# A nanobody against a ubiquitin-like domain from Paenibacillaceae

A proline sits at the heart of this site, offering a binder a rigid, nonpolar ring and a backbone oxygen for hydrogen bonding. It belongs to a strand of a ubiquitin-like domain-containing protein from Paenibacillaceae, and the site also takes in the amino terminus, a loop and one face of a helix.

Target sequence: MIFLYVYEQGNPPALCLPVNPEDKWAEFKQVIGGLYKLNADEAKMTYFDEPFTPQDDRTLAELGIKHKGLLKIVG

Starting nanobody: DVQLQESGGGLVQAGGSLRLSCAASGSILSMIAVGWWRQAPGKEREFVARIYKGDITSLADSVKGRFTISIDSAENTLALQMNRLKPEDTAVYYCFAFDDDEYWGQGTQVTVSS

In silico complex, binder last:
Amino acid sequence: MIFLYVYEQGNPPALCLPVNPEDKWAEFKQVIGGLYKLNADEAKMTYFDEPFTPQDDRTLAELGIKHKGLLKIVG
Amino acid sequence: DVQLQESGGGLVQAGGSLRLSCAASGSILSMIAVGWWRQAPGKEREFVARIYKGDITSLADSVKGRFTISIDSAENTLALQMNRLKPEDTAVYYCFAFDDDEYWGQGTQVTVSS
Repeated sequence: MIFLYVYEQGNPPALCLPVNPEDKWAEFKQVIGGLYKLNADEAKMTYFDEPFTPQDDRTLAELGIKHKGLLKIVG
Repeated sequence: DVQLQESGGGLVQAGGSLRLSCAASGSILSMIAVGWWRQAPGKEREFVARIYKGDITSLADSVKGRFTISIDSAENTLALQMNRLKPEDTAVYYCFAFDDDEYWGQGTQVTVSS
């Protein structure tokens, strides 16, 4: 289990989410969509302020997400 | 401060079913995540199932199709329905909740005999 910080631009504070590195993006994006009431497929995101364009079939680990990572929803 | 208490563990034959319950002193629906983890003797505690705030669920691959996680909001309890149990499911099962701090129950023993 690792912790991922998720932040919606202009909407503090960040949430700290317990996640598993093995989780697939297809499943985890539903968590983001449900928590922020948005369409995760259409949301623009950054990871540590770098553009982040995930694929549904990749794990969080394969996407480079690490413990105490910062995922921002920017648009 | 949230206190968690598991119940429903016991001895069951392979192929059988058990239902675990976790009572919470605070609102389960207000947690960012609630779930179940387990620890077999000599192994690290491992993820079993989790519900994120709302109804977004995740299960470990080893239990998909056999276990179901649910919340009873009226009773403020978290449940784990375990079907088609196997000897490798034998472990102490822990209730877990997270909001800003981690909350863990004391655990309930599940033993699956062949």

Every structure and binding effect described here comes from computation, not measurement. Numbering runs sequentially along each chain and follows no antibody convention.

At the start, the binder's A33, Y52 and F98 surround the target's P18. CDR2 lies along the target's helix, while the binder's R50 and K64 form salt bridges with the target's D23 and E27, respectively. Each round edits the best design so far, called the parent, and is compared with it. Only improvements are carried forward.

## 1. Y52L + K53E + F96M

These edits are predicted to destabilize the complex. In the parent, Y52 in CDR2 hydrogen bonds to the backbone of the target's P18 and lies against P18 and V31. Its neighbor K53 meets the target's L35, and F96 in CDR3 meets M1. Leucine cannot make that side-chain hydrogen bond, and glutamate reverses a charge, but the variant has no reliable docking arrangement to show which matters.

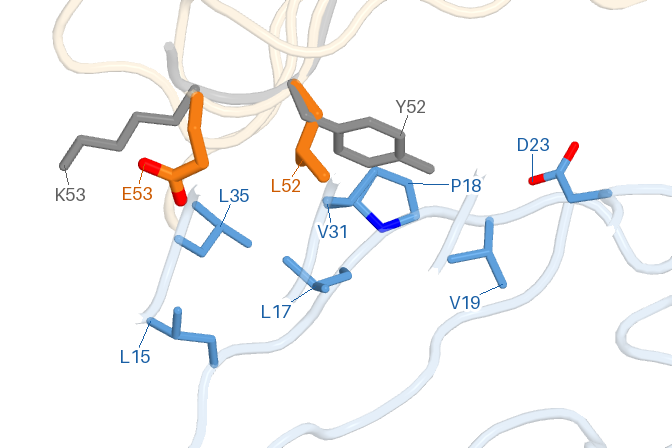
Y52L + K53E overlaid on the parent's pose near the target's P18, V31 and L35, with old side chains gray, new ones orange and target residues blue. These views use one predicted model apiece and draw its polar contacts as dashes; the discussion ignores those that don't recur across predictions.

## 2. R50Y + Y52R + F96I

The combination is predicted to be deleterious. Tyrosine at CDR2 position 50 cannot keep the salt bridge to the target's D23, while arginine at 52 brings charge to a largely nonpolar patch. Isoleucine also shortens the side chain facing the target's M1. All are plausible costs, though the variant's placement is uncertain.

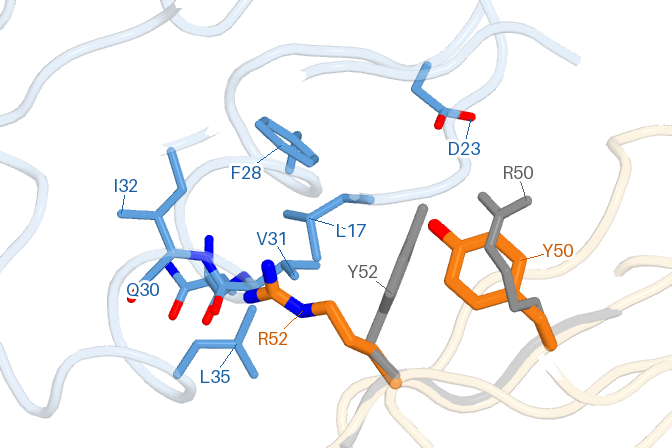
Y52R + R50Y overlaid on the parent's pose, with the target's D23, F28 and V31.

## 3. F96W + F98N

This CDR3 pair is predicted to destabilize the complex. The parent's F98 spans the target's F3, C16 and P18, a nonpolar surface that a small, polar asparagine would cover poorly. Tryptophan adds bulk by the target's M1. With no dependable model of the new interface, neither edit can be singled out.

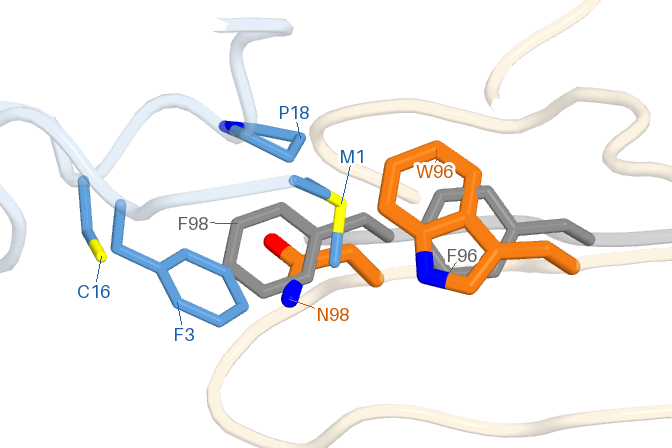
F98N + F96W beside the target's M1, F3, C16 and P18.

## 4. S58G + F98D

Together, these edits are predicted to be deleterious. S58 in CDR2 only grazes the target's D23, so glycine gives up little direct contact. Aspartate at 98 seems the likelier problem, since shielding a carboxylate from water against nonpolar residues is costly. The variant's binding mode remains unresolved.

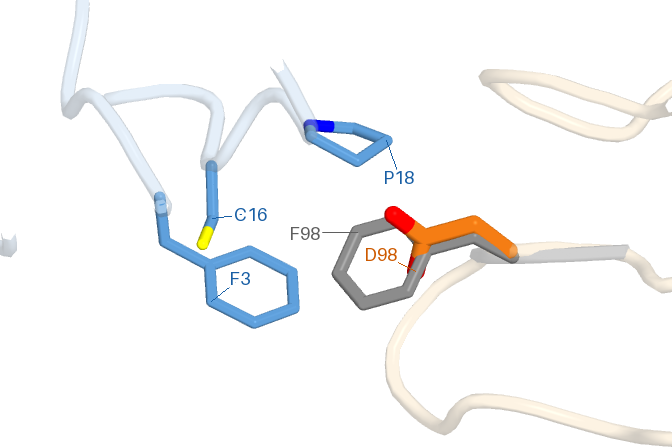
F98D overlaid on the parent's pose, facing the target's F3, C16 and P18.

## 5. I56L + E102F

The pair is predicted to destabilize the complex. I56 in CDR2 rests on Q30 and V31 of the target's helix, and E102 in CDR3 lies against the target's F3. Leucine shifts a branch point, and phenylalanine replaces a charge with a ring. Both look reasonable for these neighbors, so the old contacts do not explain the result, and no clear new arrangement emerges.

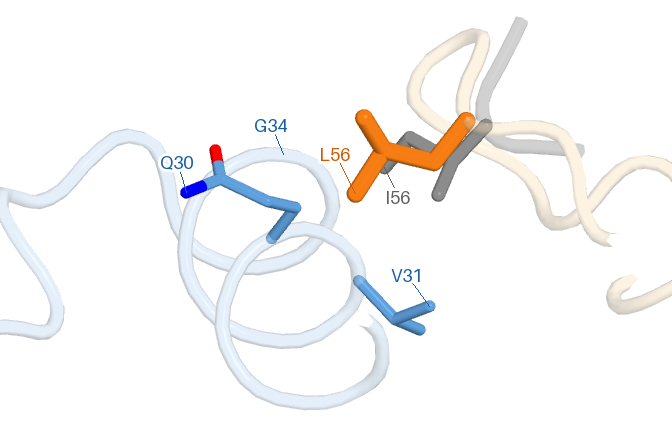
I56L next to the target's Q30, V31 and G34.

## 6. K53L

On its own, K53L is predicted to be deleterious. Leucine might seem a natural partner for the target's L35, yet the variant cannot be placed with confidence. Lysine may suit this spot because its long stem reaches L35 while its charged tip stays in water.

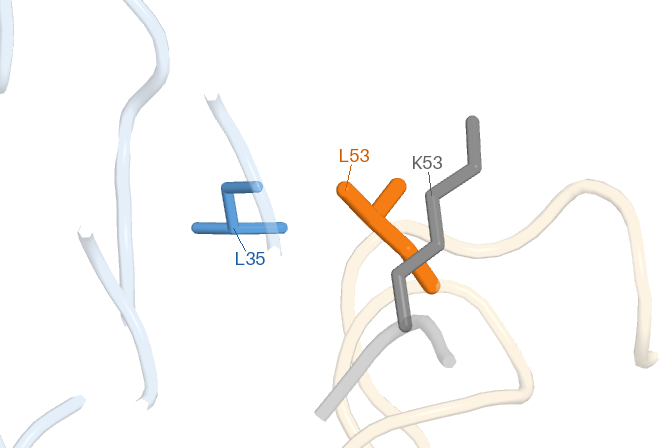
K53L beside the target's L35.

## 7. K53R + D55G

These two CDR2 edits are predicted to stabilize the complex. Arginine keeps a long, positive side chain, trading lysine's firmer contact with the target's L35 for light contacts with L15 and L35. Position 55 has no lasting target contact before or after. The contacts alone do not explain the gain; glycine might ease the loop's turn, but neither edit is tested separately. Both enter the parent.

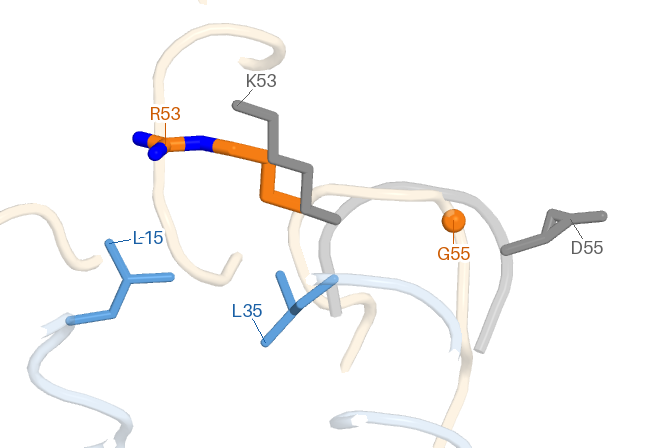
K53R + D55G, with the target's L15 and L35.

## 8. R53W + E102I

This pair is predicted to be strongly deleterious. Tryptophan puts a bulky ring where arginine brushes the target's L15 and L35, and isoleucine removes the acid beside the target's F3. No trustworthy docking results. As in rounds 5 and 6, making these positions more hydrophobic does not appear to help.

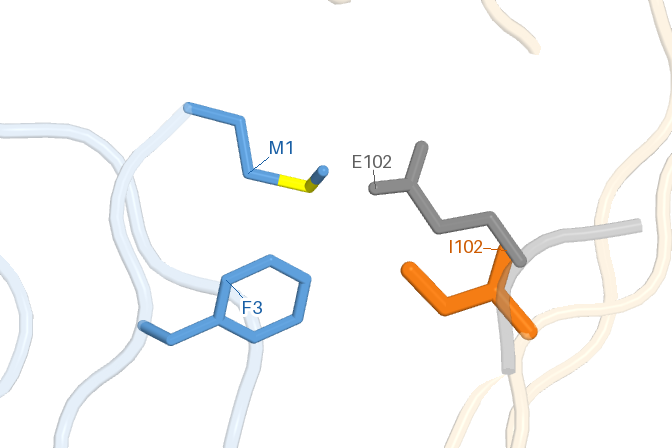
E102I near the target's M1 and F3.

## 9. Y52S

This single edit is predicted to destabilize the complex severely. Serine keeps a hydroxyl but is probably too short to reach the backbone of the target's P18, and it has no ring to lay against P18 and V31. The variant lacks a well-defined bound position, suggesting that tyrosine helps anchor the interface.

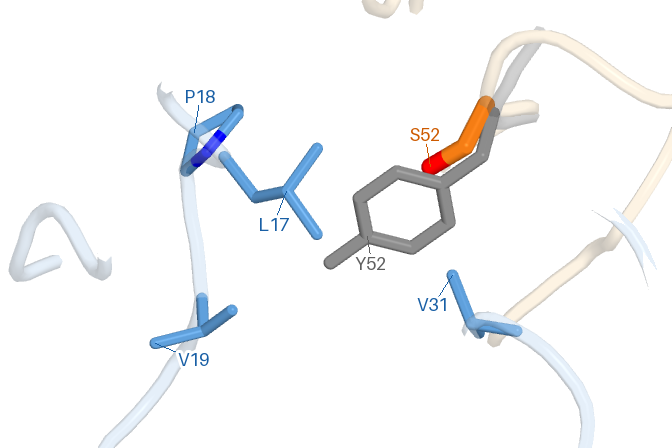
Y52S overlaid on the parent's pose, with the target's L17, P18, V19 and V31.

## 10. F98Y

Adding this hydroxyl is predicted to be deleterious. Tyrosine meets the same target residues as phenylalanine, F3, C16 and P18, so no lost contact accounts for the result. The polar group may give up water without finding a hydrogen-bond partner.

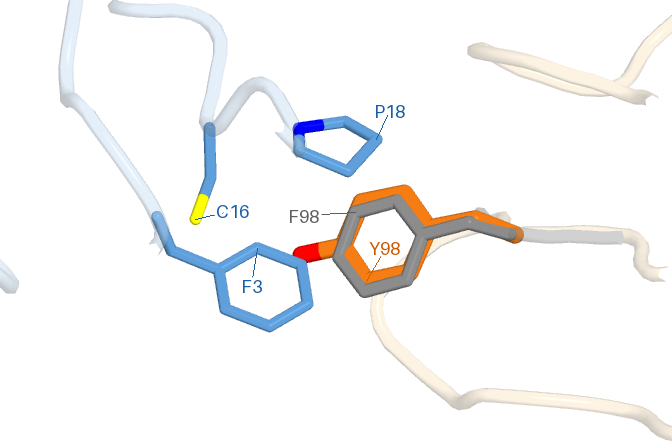
F98Y against the target's F3, C16 and P18.

## 11. R50T + D100P

The two edits are predicted to destabilize the complex. In this parent, R50 lies against the target's P18 as well as pairing with D23, and threonine has neither its reach nor its charge. D100 in CDR3 only skims the target's C16, but proline could distort that loop. The variant is too uncertainly placed to separate these explanations.

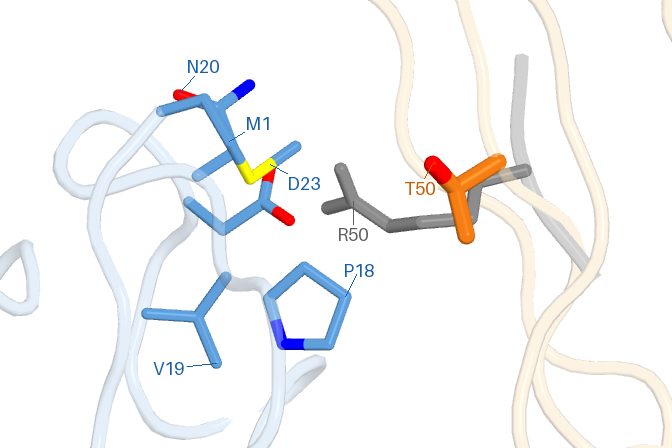
R50T near the target's P18, N20 and D23.

## 12. S58I

S58I is predicted to be strongly beneficial. Where serine makes only glancing contact with the target's D23, isoleucine nestles against D23, F28 and V31. Its branched hydrocarbon probably fills an underused space between loop and helix. Contacts also appear elsewhere, between the binder's I32 and the target's L17, and between the binder's F96 and the target's P18, suggesting a closer overall fit. The edit is carried forward.

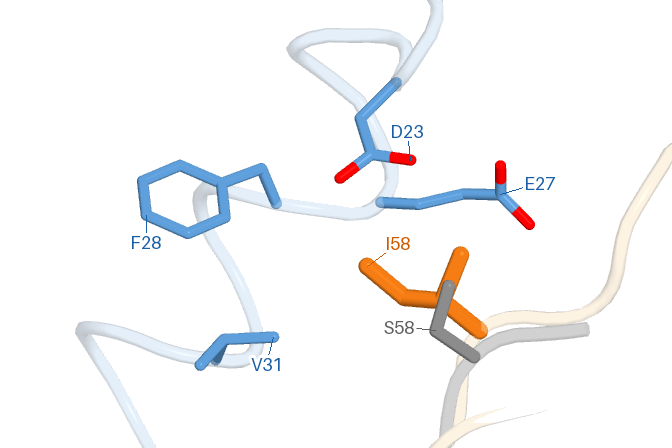
S58I with the target's D23, E27, F28 and V31.

## 13. F98M

Methionine here is predicted to be neutral. It covers the target's F3, C16 and P18 just as phenylalanine does, and the binder's Y52 regains side-chain contact with P18. Taken with round 10, this suggests that a sizeable nonpolar side chain matters more than aromaticity. The parent keeps F98.

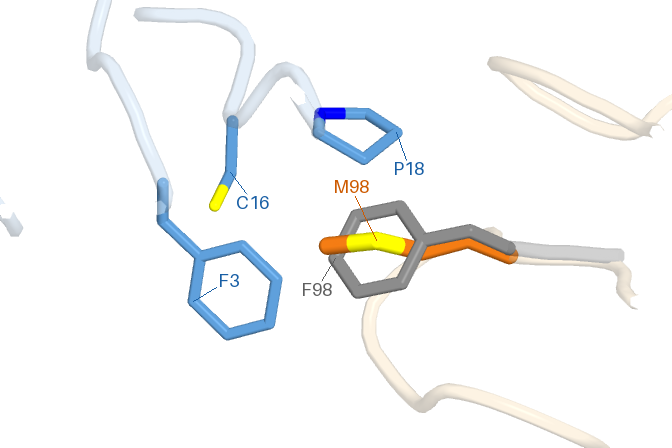
F98M against the target's F3, C16 and P18.

## 14. R50W

A large destabilization of the complex is predicted for R50W. The parent's arginine now hydrogen bonds to the target's N20 in addition to its salt bridge with D23. Tryptophan is neutral and rigid, and the variant finds no convincing fit. This isolated edit suggests that bulk cannot substitute for arginine's flexible reach and positive charge.

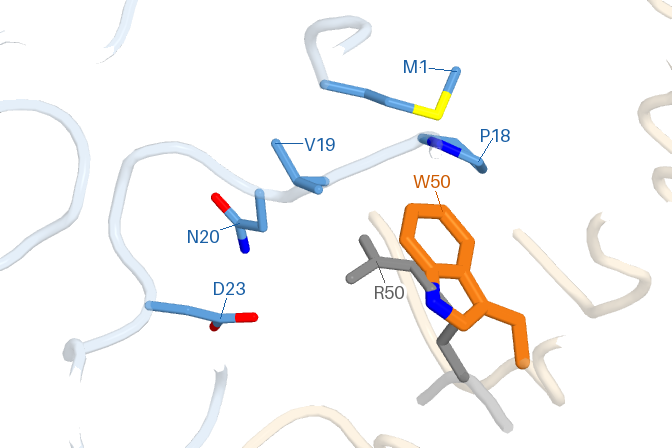
R50W beside the target's V19, N20 and D23.

## 15. I56V + T57A + D100L

These edits are predicted to be beneficial. Valine keeps isoleucine's branching close to the backbone and its contacts with the target's Q30 and V31. Position 57 in CDR2 stays clear of the target, while leucine at 100 gains a light touch on C16. Elsewhere, the binder's R50 picks up the target's V19, and the binder's F96 loses P18. These small shifts do not identify the source of the gain, and all three edits join the parent.

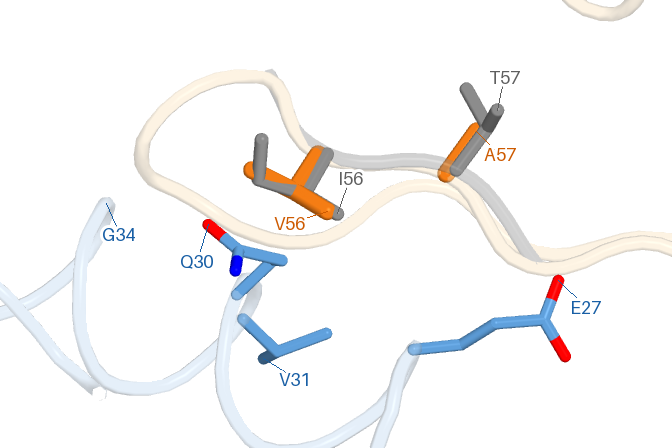
I56V + T57A, with the target's E27, Q30, V31 and G34.

## 16. Y52S + V56W + F98M

The trio is predicted to destabilize the complex sharply, and no credible interface is modelled. Y52S again removes the side chain that bonds to the target's P18 backbone, and round 9 suggests that this could be enough. Tryptophan may also crowd the target's Q30 and V31. F98M, neutral by itself, is the least likely cause.

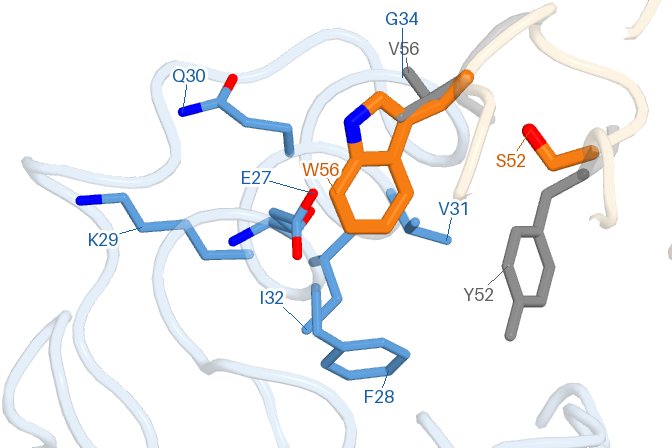
Y52S + V56W overlaid on the parent's pose, near the target's F28, Q30 and V31.

## 17. R50T + F98E

This combination is predicted to be highly deleterious. Threonine is unlikely to preserve arginine's contacts with the target's V19, N20 and D23, while glutamate brings charge to the nonpolar patch of F3, C16 and P18. Either could account for the result, and the variant's orientation is undetermined.

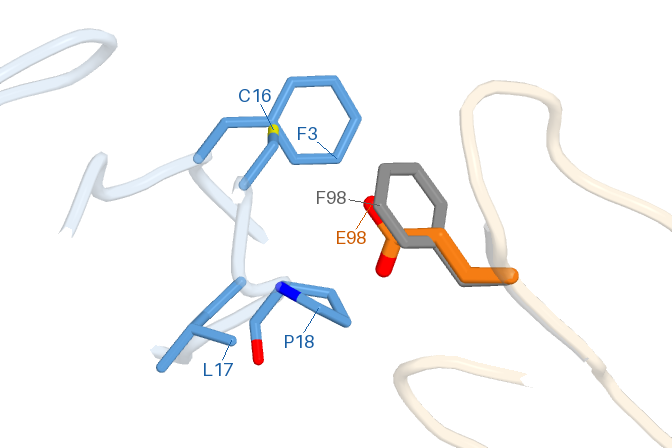
F98E overlaid on the parent's pose, facing the target's F3, C16 and P18.

## 18. Y52A + F96I

These edits are predicted to destabilize the complex greatly. Alanine strips away the tyrosine side chain that bonds to the target's P18 and leans on V31. Isoleucine alters the surface facing the target's M1. No reliable arrangement is found; the result is consistent with Y52S, although a contribution from F96I cannot be excluded.

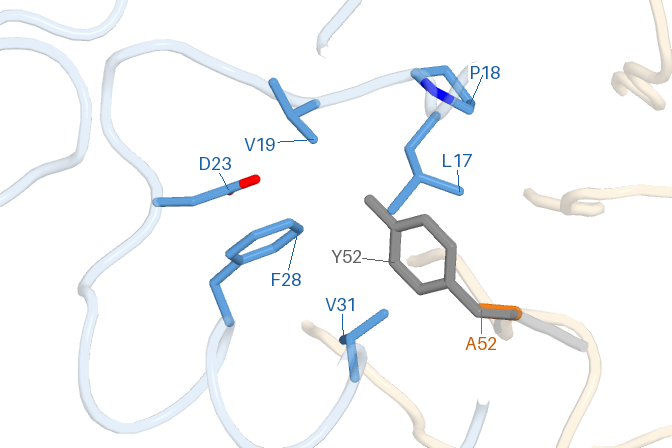
Y52A overlaid on the parent's pose, with the target's L17, P18 and V31.

## 19. L100I

Exchanging these isomers is predicted to be neutral. Leucine's faint contact with the target's C16 disappears, suggesting that it contributes little. The parent keeps L100.

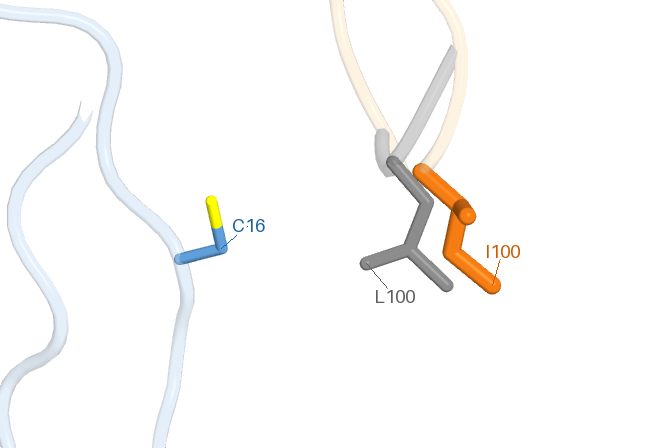
L100I near the target's C16.

## The final design and what the target asks of a binder

The best design comes from round 15 and carries K53R + D55G + I56V + T57A + S58I + D100L. It has a confidently modelled interface and is predicted to form a much more stable complex than the starting nanobody.

Final nanobody: DVQLQESGGGLVQAGGSLRLSCAASGSILSMIAVGWWRQAPGKEREFVARIYRGGVAILADSVKGRFTISIDSAENTLALQMNRLKPEDTAVYYCFAFDLDEYWGQGTQVTVSS

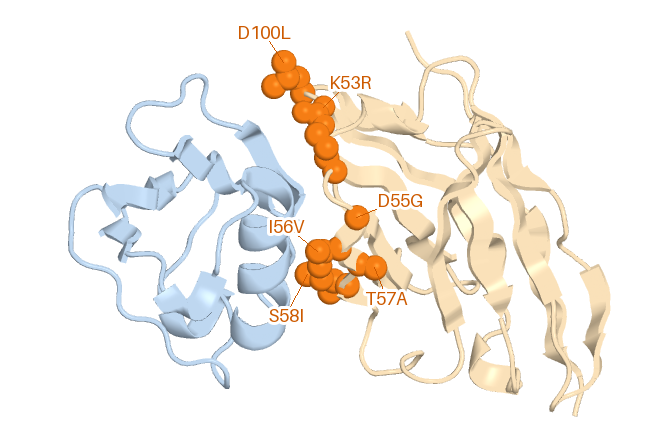
The final complex, with the target pale blue, the binder pale orange and side chains that differ from the start as orange spheres.

The predictions favor an interface carried by binder positions 50, 52, 58 and 98. Arginine at 50 serves the target's N20 and D23. Tyrosine at 52 supplies both a hydrogen bond to the target's P18 backbone and a ring against V31. Isoleucine at 58, the one edit predicted to be beneficial in isolation, fits against the target's D23, E27, F28 and V31. Position 98 wants a sizeable nonpolar side chain, phenylalanine or methionine, over the target's F3, C16 and P18.

Around this core, the models favor a long, positive residue at 53 and a compact, branched one at 56, while 100 accepts leucine or isoleucine. The binder's F96 and E102, near the target's amino terminus, are best left in place, though they are only ever edited alongside other positions. Its K64, salt-bridged to the target's E27, is untested.

The predictions argue against shrinking Y52, removing the charge at 50, placing polar groups at 98, or adding hydrophobic bulk indiscriminately. On this target, extra hydrocarbon appears to help most where there is a particular space for it to fill.